The starting design was an 85-residue minibinder that laid one of its strands alongside the N-terminal strand of its target, a polymer-forming cytoskeletal protein from Bacillus.

Target sequence: MRFLNLFSRGKTSTFVSGNGKVNINGVTYEGNSITITNNEVLIDGKAVESSVSGVVKVKIEGSPVKVYSDASVEVRGDVLGDVDSGGSVNCGNVKGNVDAGGSVRCGTVGGSVDAGGSVSMRR

Starting binder: DNRRYRLDIFFPASADMEERKREVERVVKENGVKATVSAERGFEGRLKVKIKNLPMPKKIIEAIMKEPFFDEDSGEQSMRLTESQ

Modelled complex:
């Protein structure tokens, strides 16, 4: 296993802001702000009646503003702000910074890139 | 084994960045490990101390867990480990 999330107890494990659809463990959520905290999902600040655990990968359709997750992140589009992932990142252009625990595959980055693994930026 | 890892250590927003960075650097050095330590504020203002190009991650994780600055039961402190490529 190339990614381990050790002692990941407590607060927010995933946060995505901006319009779009977010697929987490096969379940699609839609809203302006999607948060996973202590296995609860909040959409636009409102808790929903679902339970999410063992998040391995987050897939996003659209152009989010901010993406944070303990898991790997895939964005079908550009990120209009920052990406912070505990795993790998695969996305389009990023206006802000990219911080990944693993590797990064993306377009142009307006800020900095900090990866634990390799970085591949498309032209 | 020449595999390298990235270890991220999270502290609450109230934690002092330079103090925690120095404490993590000390642990790495005392265990004879050569790795790069940096720190930054991230999501929700939480302090992230990053150890990059880390060999022998188990040794360092165990050493950090024994330190008084780390409280695994707080709910606001955690670690993430990722293999580098």
């Amino acid at each position: 296993m190339r990614f381990l999330n050790l002692f990941s107890r407590g607060k927010t494990s995933t946060f995505v802001s901006g319009n779009g659809k977010v697929n987490i463990n096969g379940v699609t959520y839609e809203g302006n702000s999607i948060t996973i905290t202590n296995n609860e999902v909040l959409i636009d600040g409102k808790a929903v009646e679902s339970s999410v655990s063992g998040v391995v990968k987050v897939k996003i359709e659209g152009s989010p503003v901010k993406v944070y997750s303990d898991a790997s992140v895939e964005v079908r589009g550009d990120v209009l702000g920052d990406v912070d992932s505990g795993g790998s990142v695969n996305c389009g252009n990023v206006k802000g910074n990219v911080d990944a625990g693993g590797s990064v595959r993306c377009g142009t980055v307006g800020g900095s890139v900090d990866a634990g693994g390799s970085v591949s930026m498309r032209r | 084994d020449n595999r390298r890892y990235r270890l991220d250590i999270f502290f609450p927003a109230s934690a002092d960045m330079e103090e925690r960075k120095r404490e993590v650097e000390r642990v790495v050095k005392e265990n004879g490990v050569k790795a790069t330590v940096s720190a930054e504020r991230g999501f929700e203002g939480r302090l992230k101390v990053k150890i990059k190009n880390l060999p022998m991650p188990k040794k360092i994780i165990e050493a950090i867990m024994k330190e008084p600055f780390f409280d695994e039961d707080s709910g606001e402190q955690s670690m993430r480990l990722t293999e580098s490529q």

Every structure and effect described here was computed rather than measured.

On the binder's fourth strand, Met79, Leu81 and Glu83 paired backbone to backbone with the target's Leu6, Leu4 and Arg2. The binder's Arg6, Lys48, Lys50, Lys52 and Arg80 formed salt bridges along a row of target aspartates: Asp70, Asp84, Asp99 and Asp114. Its Phe43 rested against the target's Thr12, Phe15, Lys66 and Tyr68.

In each round, a script made one or two swaps in the incumbent, the best binder so far.

## Round 1: positions 40 and 48

Against the target, the form carrying Glu40→His and Lys48→Met was predicted to perform far worse than the incumbent. Glu40 had sat near the like-charged target Asp99, while Lys48 had bridged to Asp84 and Asp99. The variant could not be placed reliably. Losing the lysine's bridges is a plausible cause, but neither swap was tested alone.

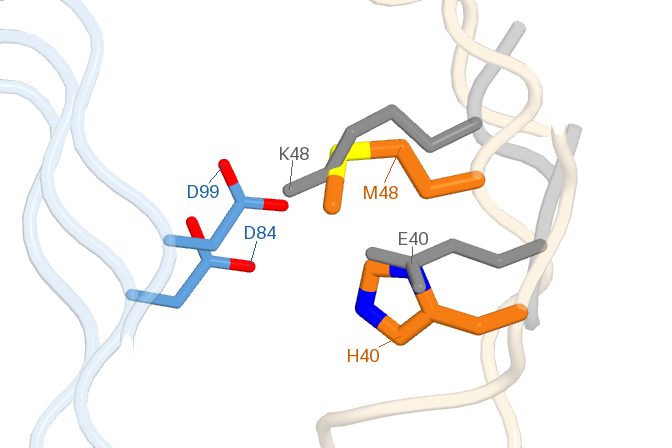
Glu40→His and Lys48→Met near target Asp84 and Asp99, with old side chains gray, new ones orange and target residues blue. The close-ups each come from a single predicted structure, whose polar contacts are dashed; the discussion ignores those that don't recur across predictions.

## Round 2: position 40

The Glu40→Arg change helped predicted binding. On the second strand, a negative charge facing the target's Asp99 became a positive one that bridged to both Asp84 and Asp99. Turning repulsion into attraction apparently outweighed a lost hydrogen bond between binder Arg80 and target Ser69. This became the incumbent.

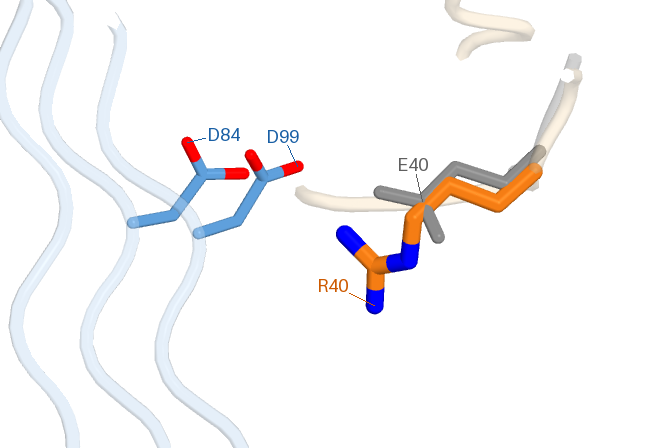
Glu40→Arg with target Asp84 and Asp99.

## Round 3: position 78

Ser78→Met, within the binder's fourth strand, disfavored modelled binding. Serine had leaned on the target's Ser8, whereas methionine touched Lys11. Binder Glu83 also lost its backbone bond to target Arg2, suggesting that the longer side chain disturbed the strand pairing.

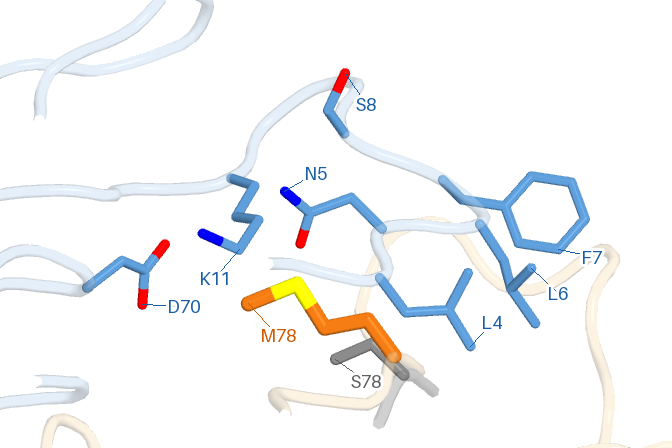
Ser78→Met with target residues including Phe7, Ser8 and Lys11.

## Round 4: position 6

In silico, Arg6→Tyr sharply lowered expected affinity. From the first strand, arginine had bridged to the target's Asp99 and Asp114, hydrogen-bonded to the Ala100 backbone and lain across Gly101 and Gly116. Tyrosine has no charge to sustain those bridges, which may explain why no convincing bound arrangement emerged.

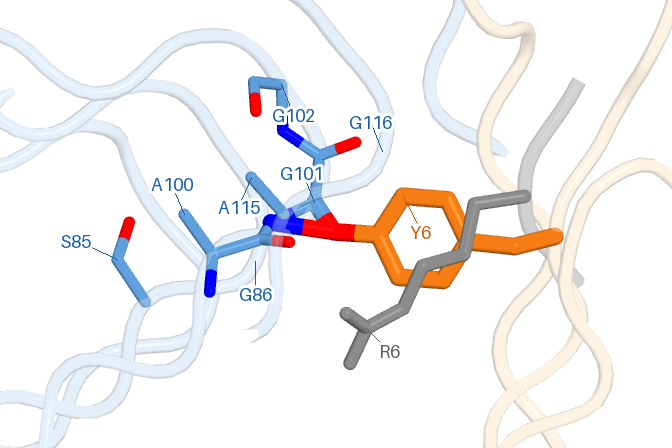
Arg6→Tyr with target residues including Ala100, Gly101 and Gly116.

## Round 5: position 43

In the Phe43→Tyr variant, predicted recognition of the target was far poorer than in the incumbent. Either ring, on the second strand, sat against the target's Thr12, Phe15 and Tyr68, although binder Arg80 lost contact with target Phe3. Burying a hydroxyl can be costly, but the contacts did not explain so large a drop.

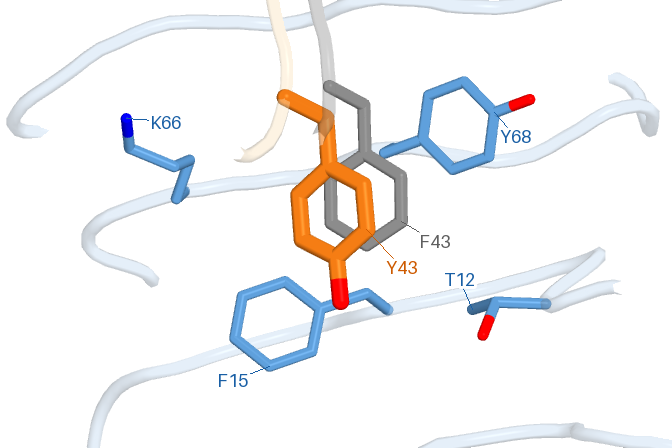
Phe43→Tyr with target Thr12, Phe15, Lys66 and Tyr68.

## Round 6: position 78

After Ser78→Trp, the binder was expected to bind more loosely. Tryptophan kept serine's contact with target Ser8 and added Lys11, but the neighboring binder Met79 lost its backbone bond to target Leu6. As with methionine, extra bulk seemed to come at the expense of strand pairing.

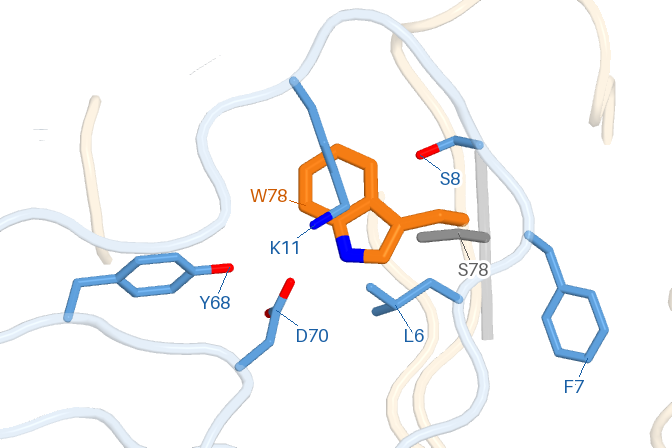
Ser78→Trp with target residues including Leu6, Ser8 and Lys11.

## Round 7: position 80

Against the target, the Arg80→Tyr form was computed to perform much worse than the incumbent. This fourth-strand arginine had bridged to the target's Asp70 and Asp84 while touching Phe3 and Gly86. With tyrosine, the binder's placement became uncertain, plausibly because that charged anchor was gone.

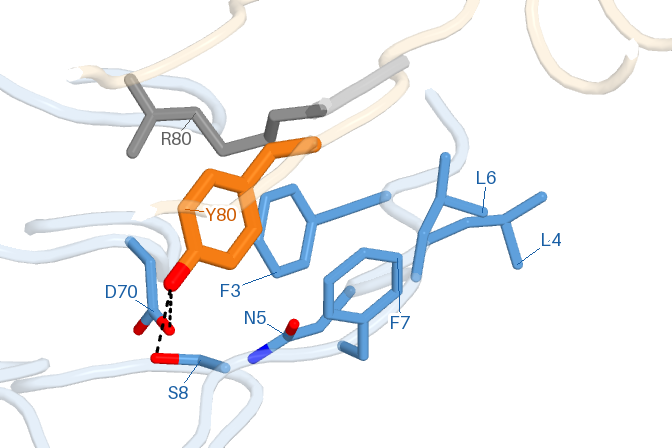
Arg80→Tyr with target residues including Phe3 and Asp70.

## Round 8: positions 77 and 81

Together, Gln77→Asn and Leu81→Met helped modelled binding. Loop residue 77 only grazed the target's Phe7 before and after. Met81 kept the backbone bond to target Leu4 and added packing against it that the incumbent's leucine lacked. Flexible methionine may have fitted this hydrophobic neighbor better, though the credit belongs to the pair. Both swaps were carried forward.

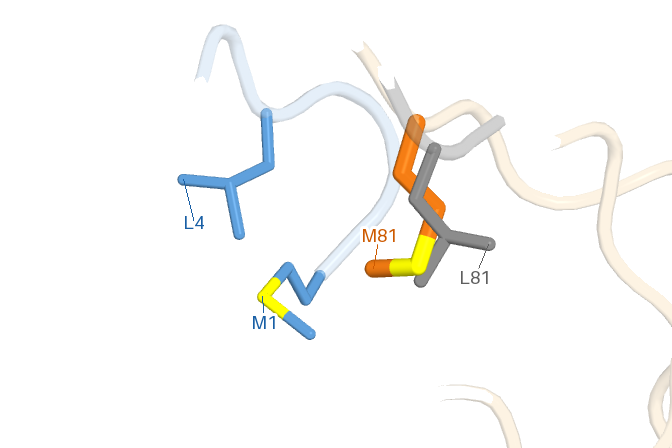
Leu81→Met with target Met1 and Leu4.

## Round 9: positions 6 and 72

Arg6→His and Glu72→Asp, both within the binding region, strongly disfavored predicted binding. Arg6 had bridged to target Asp99, and loop residue Glu72 had touched target Phe7 and made a backbone hydrogen bond to Arg9. No dependable complex emerged. Given round 4, trading arginine for shorter, mostly neutral histidine is the likelier culprit, but Asp72 may have contributed.

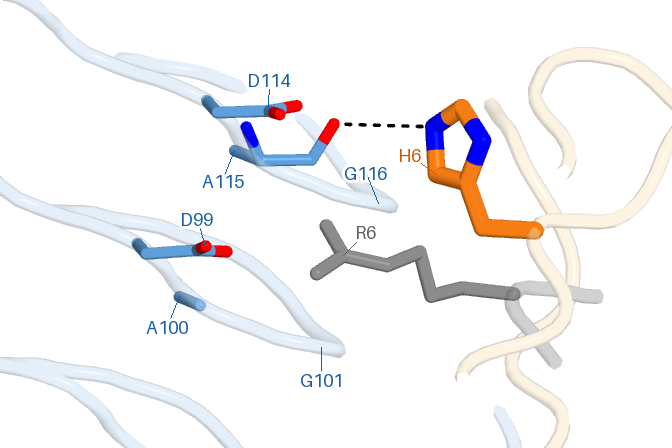
Arg6→His with target residues including Asp99, Ala100 and Asp114.

## Round 10: position 67

In silico, Glu67→Gln left expected affinity about the same. Neither side chain made lasting contact with the target from this loop, so the charge probably mattered little. A backbone bond appeared between binder Gln85 and target Ser118 without clear benefit, and the incumbent stayed.

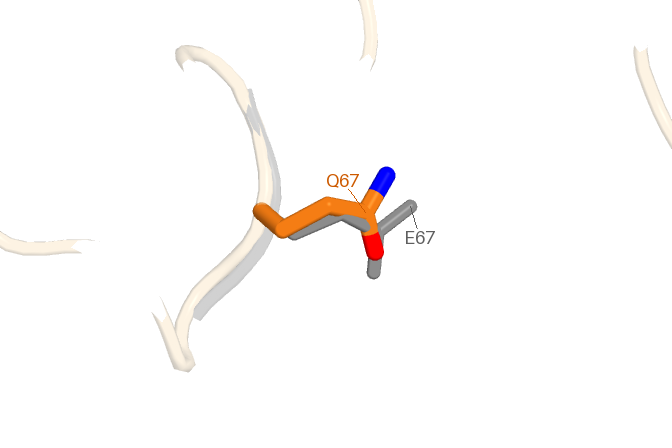
Glu67→Gln, with no target residue near enough to draw.

## Round 11: position 78

In the Ser78→Leu variant, computed recognition was far poorer than in the incumbent. Serine had by now been touching the target's Phe7 and hydrogen-bonding to Lys11. Leucine touched Phe7 and Ser8 but gave up that bond. Binder Met65 and Met79 also lost contact with target Phe7, and binder Arg80 its hydrogen bond to target Tyr68. Alongside methionine and tryptophan, this suggested a site suited to something small and polar.

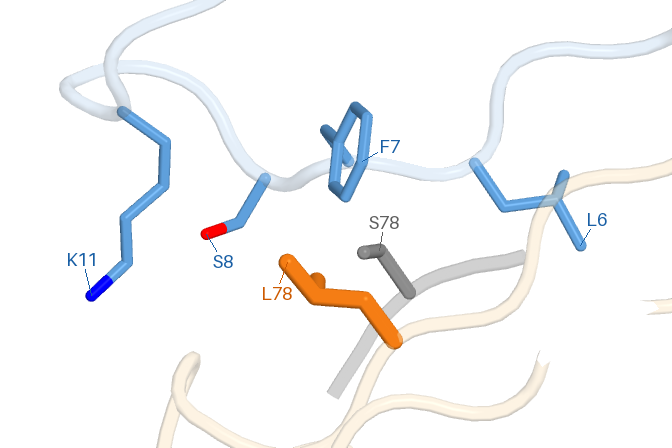
Ser78→Leu with target Leu6, Phe7, Ser8 and Lys11.

## Round 12: positions 81 and 83

After Met81→Leu and Glu83→Arg, the binder was predicted to hold on more loosely. Both positions kept their backbone bonds, but residue 81 stopped packing against target Leu4, as did binder Met79 against target Phe7. Arg83 also put a positive charge beside the target's Arg2. Either swap could have been responsible.

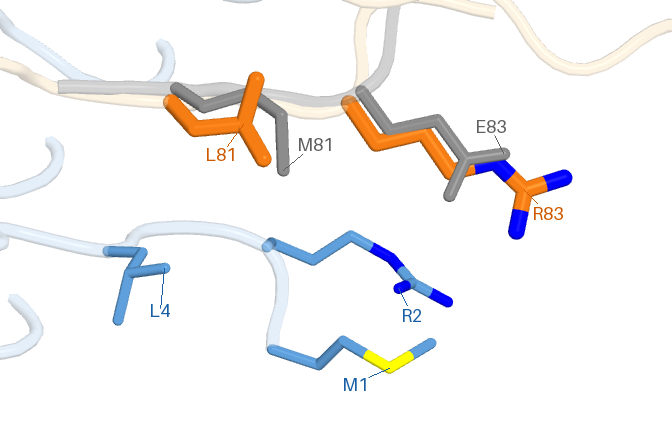
Met81→Leu and Glu83→Arg with target Met1, Arg2 and Leu4.

## Round 13: position 80

Against the target, the Arg80→Met form was predicted to fare far worse than the incumbent. Methionine still lay against the target's Asp70 and Gly86, but lost the salt bridges to Asp70 and Asp84, the hydrogen bond to Tyr68 and the Phe3 contact. Like the tyrosine result, this pointed to a need for arginine's charged tip.

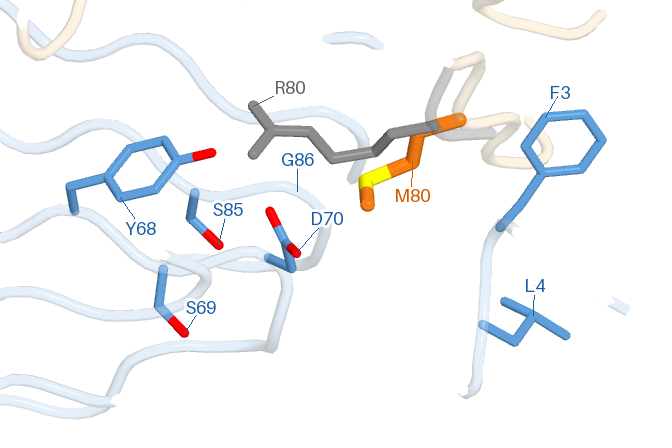
Arg80→Met with target residues including Phe3, Tyr68, Asp70 and Gly86.

## Round 14: position 50

The Lys50→Tyr change hurt computed binding. On the third strand, lysine had bridged to the target's Asp99 and Asp114, whereas tyrosine only touched and hydrogen-bonded to Asp114. Binder Arg40 also lost its bridge to target Asp84. A neutral hydrogen bond seemed a poor substitute for paired charges.

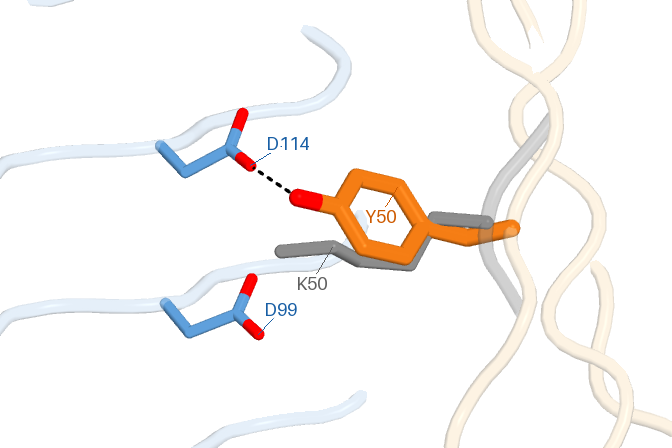
Lys50→Tyr with target Asp99 and Asp114.

## Round 15: position 44

Glu44→Ser, in a loop at the edge of the binding region, strongly disfavored modelled binding. Glutamate had merely brushed the target's Thr12, yet the serine variant had no well-defined position on the target. So slight a contact did not account for the result.

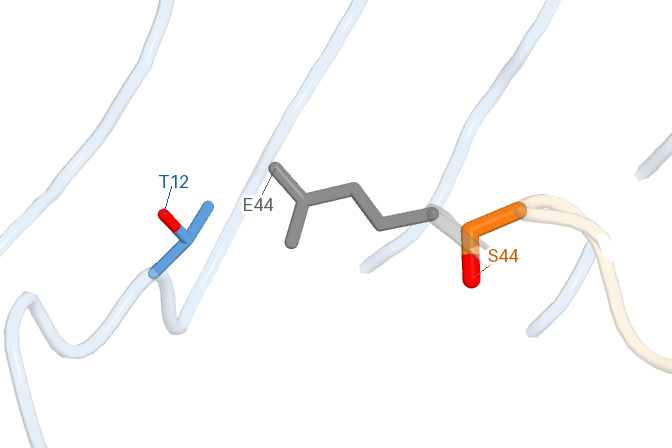
Glu44→Ser with target Thr12.

## Round 16: position 44

In silico, Glu44→His greatly lowered expected affinity. The faint contact with target Thr12 gave way to nothing persistent. Elsewhere, binder Ser78 lost touch with target Phe7, and binder Met81 lost its backbone bond to target Leu4. Both replacements suggested an indirect role for glutamate, though its nature remained unclear.

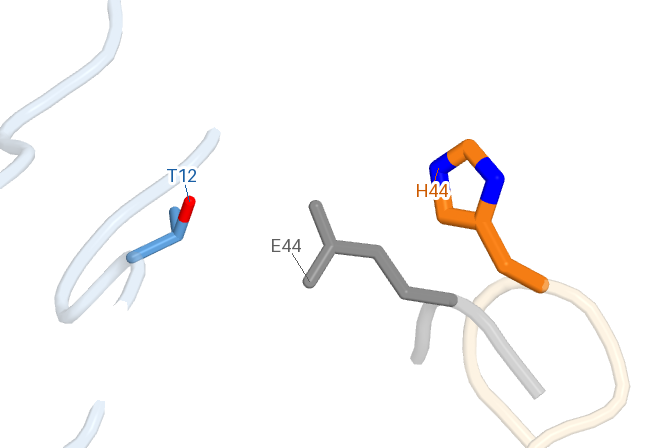
Glu44→His with target Thr12.

## Round 17: position 72

In the Glu72→Lys variant, predicted recognition improved over the incumbent. Lysine kept the contact with target Phe7 but dropped the backbone hydrogen bond to Arg9, while binder Phe70 joined in against Phe7. Fuller packing around that ring may explain the gain, as lysine formed no salt bridge. The swap was kept.

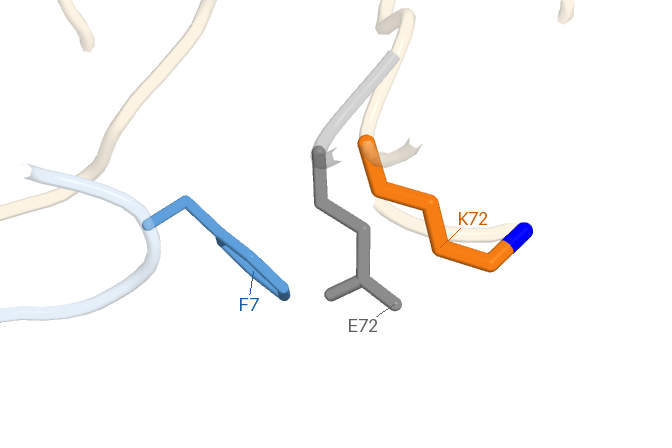
Glu72→Lys with target Phe7.

## What this target wants

The best design combined Glu40→Arg, Glu72→Lys, Gln77→Asn and Leu81→Met. It was predicted to bind far better than the starting design, with a confidently modelled interface.

Final binder: DNRRYRLDIFFPASADMEERKREVERVVKENGVKATVSARRGFEGRLKVKIKNLPMPKKIIEAIMKEPFFDKDSGENSMRMTESQ

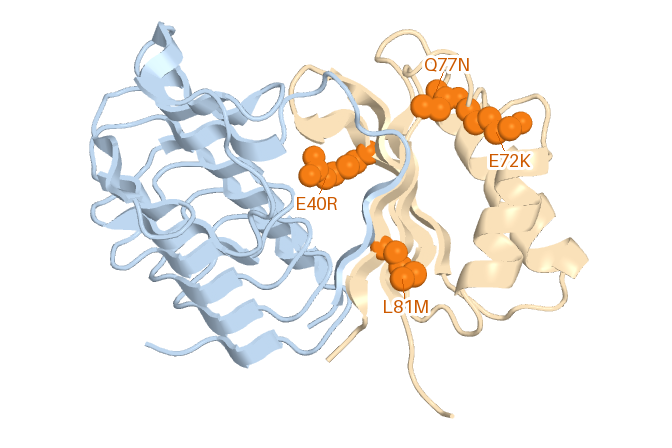
The final complex, with the target pale blue, the binder pale orange and side chains that differ from the start as orange spheres.

Above all, the predictions favor long, positively charged side chains facing the target's aspartate row. The binder's Arg6, Arg40, Lys48, Lys50, Lys52 and Arg80 supplied them, and every variant that removed one of these charges fell behind, although Lys52 was never tested.

They also favor an intact strand pairing through binder positions 79, 81 and 83, backed by hydrophobic packing. In the final design, binder Met81 lay against target Leu4, binder Met65, Phe70 and Lys72 gathered around target Phe7, and binder Phe43 met target Phe15 and Tyr68.

On the binder, the predictions argue against an acid at position 40, a hydroxyl on the ring at 43, and a bulky hydrophobic residue in place of Ser78. They also favor leaving Glu44 alone, however little it appears to touch.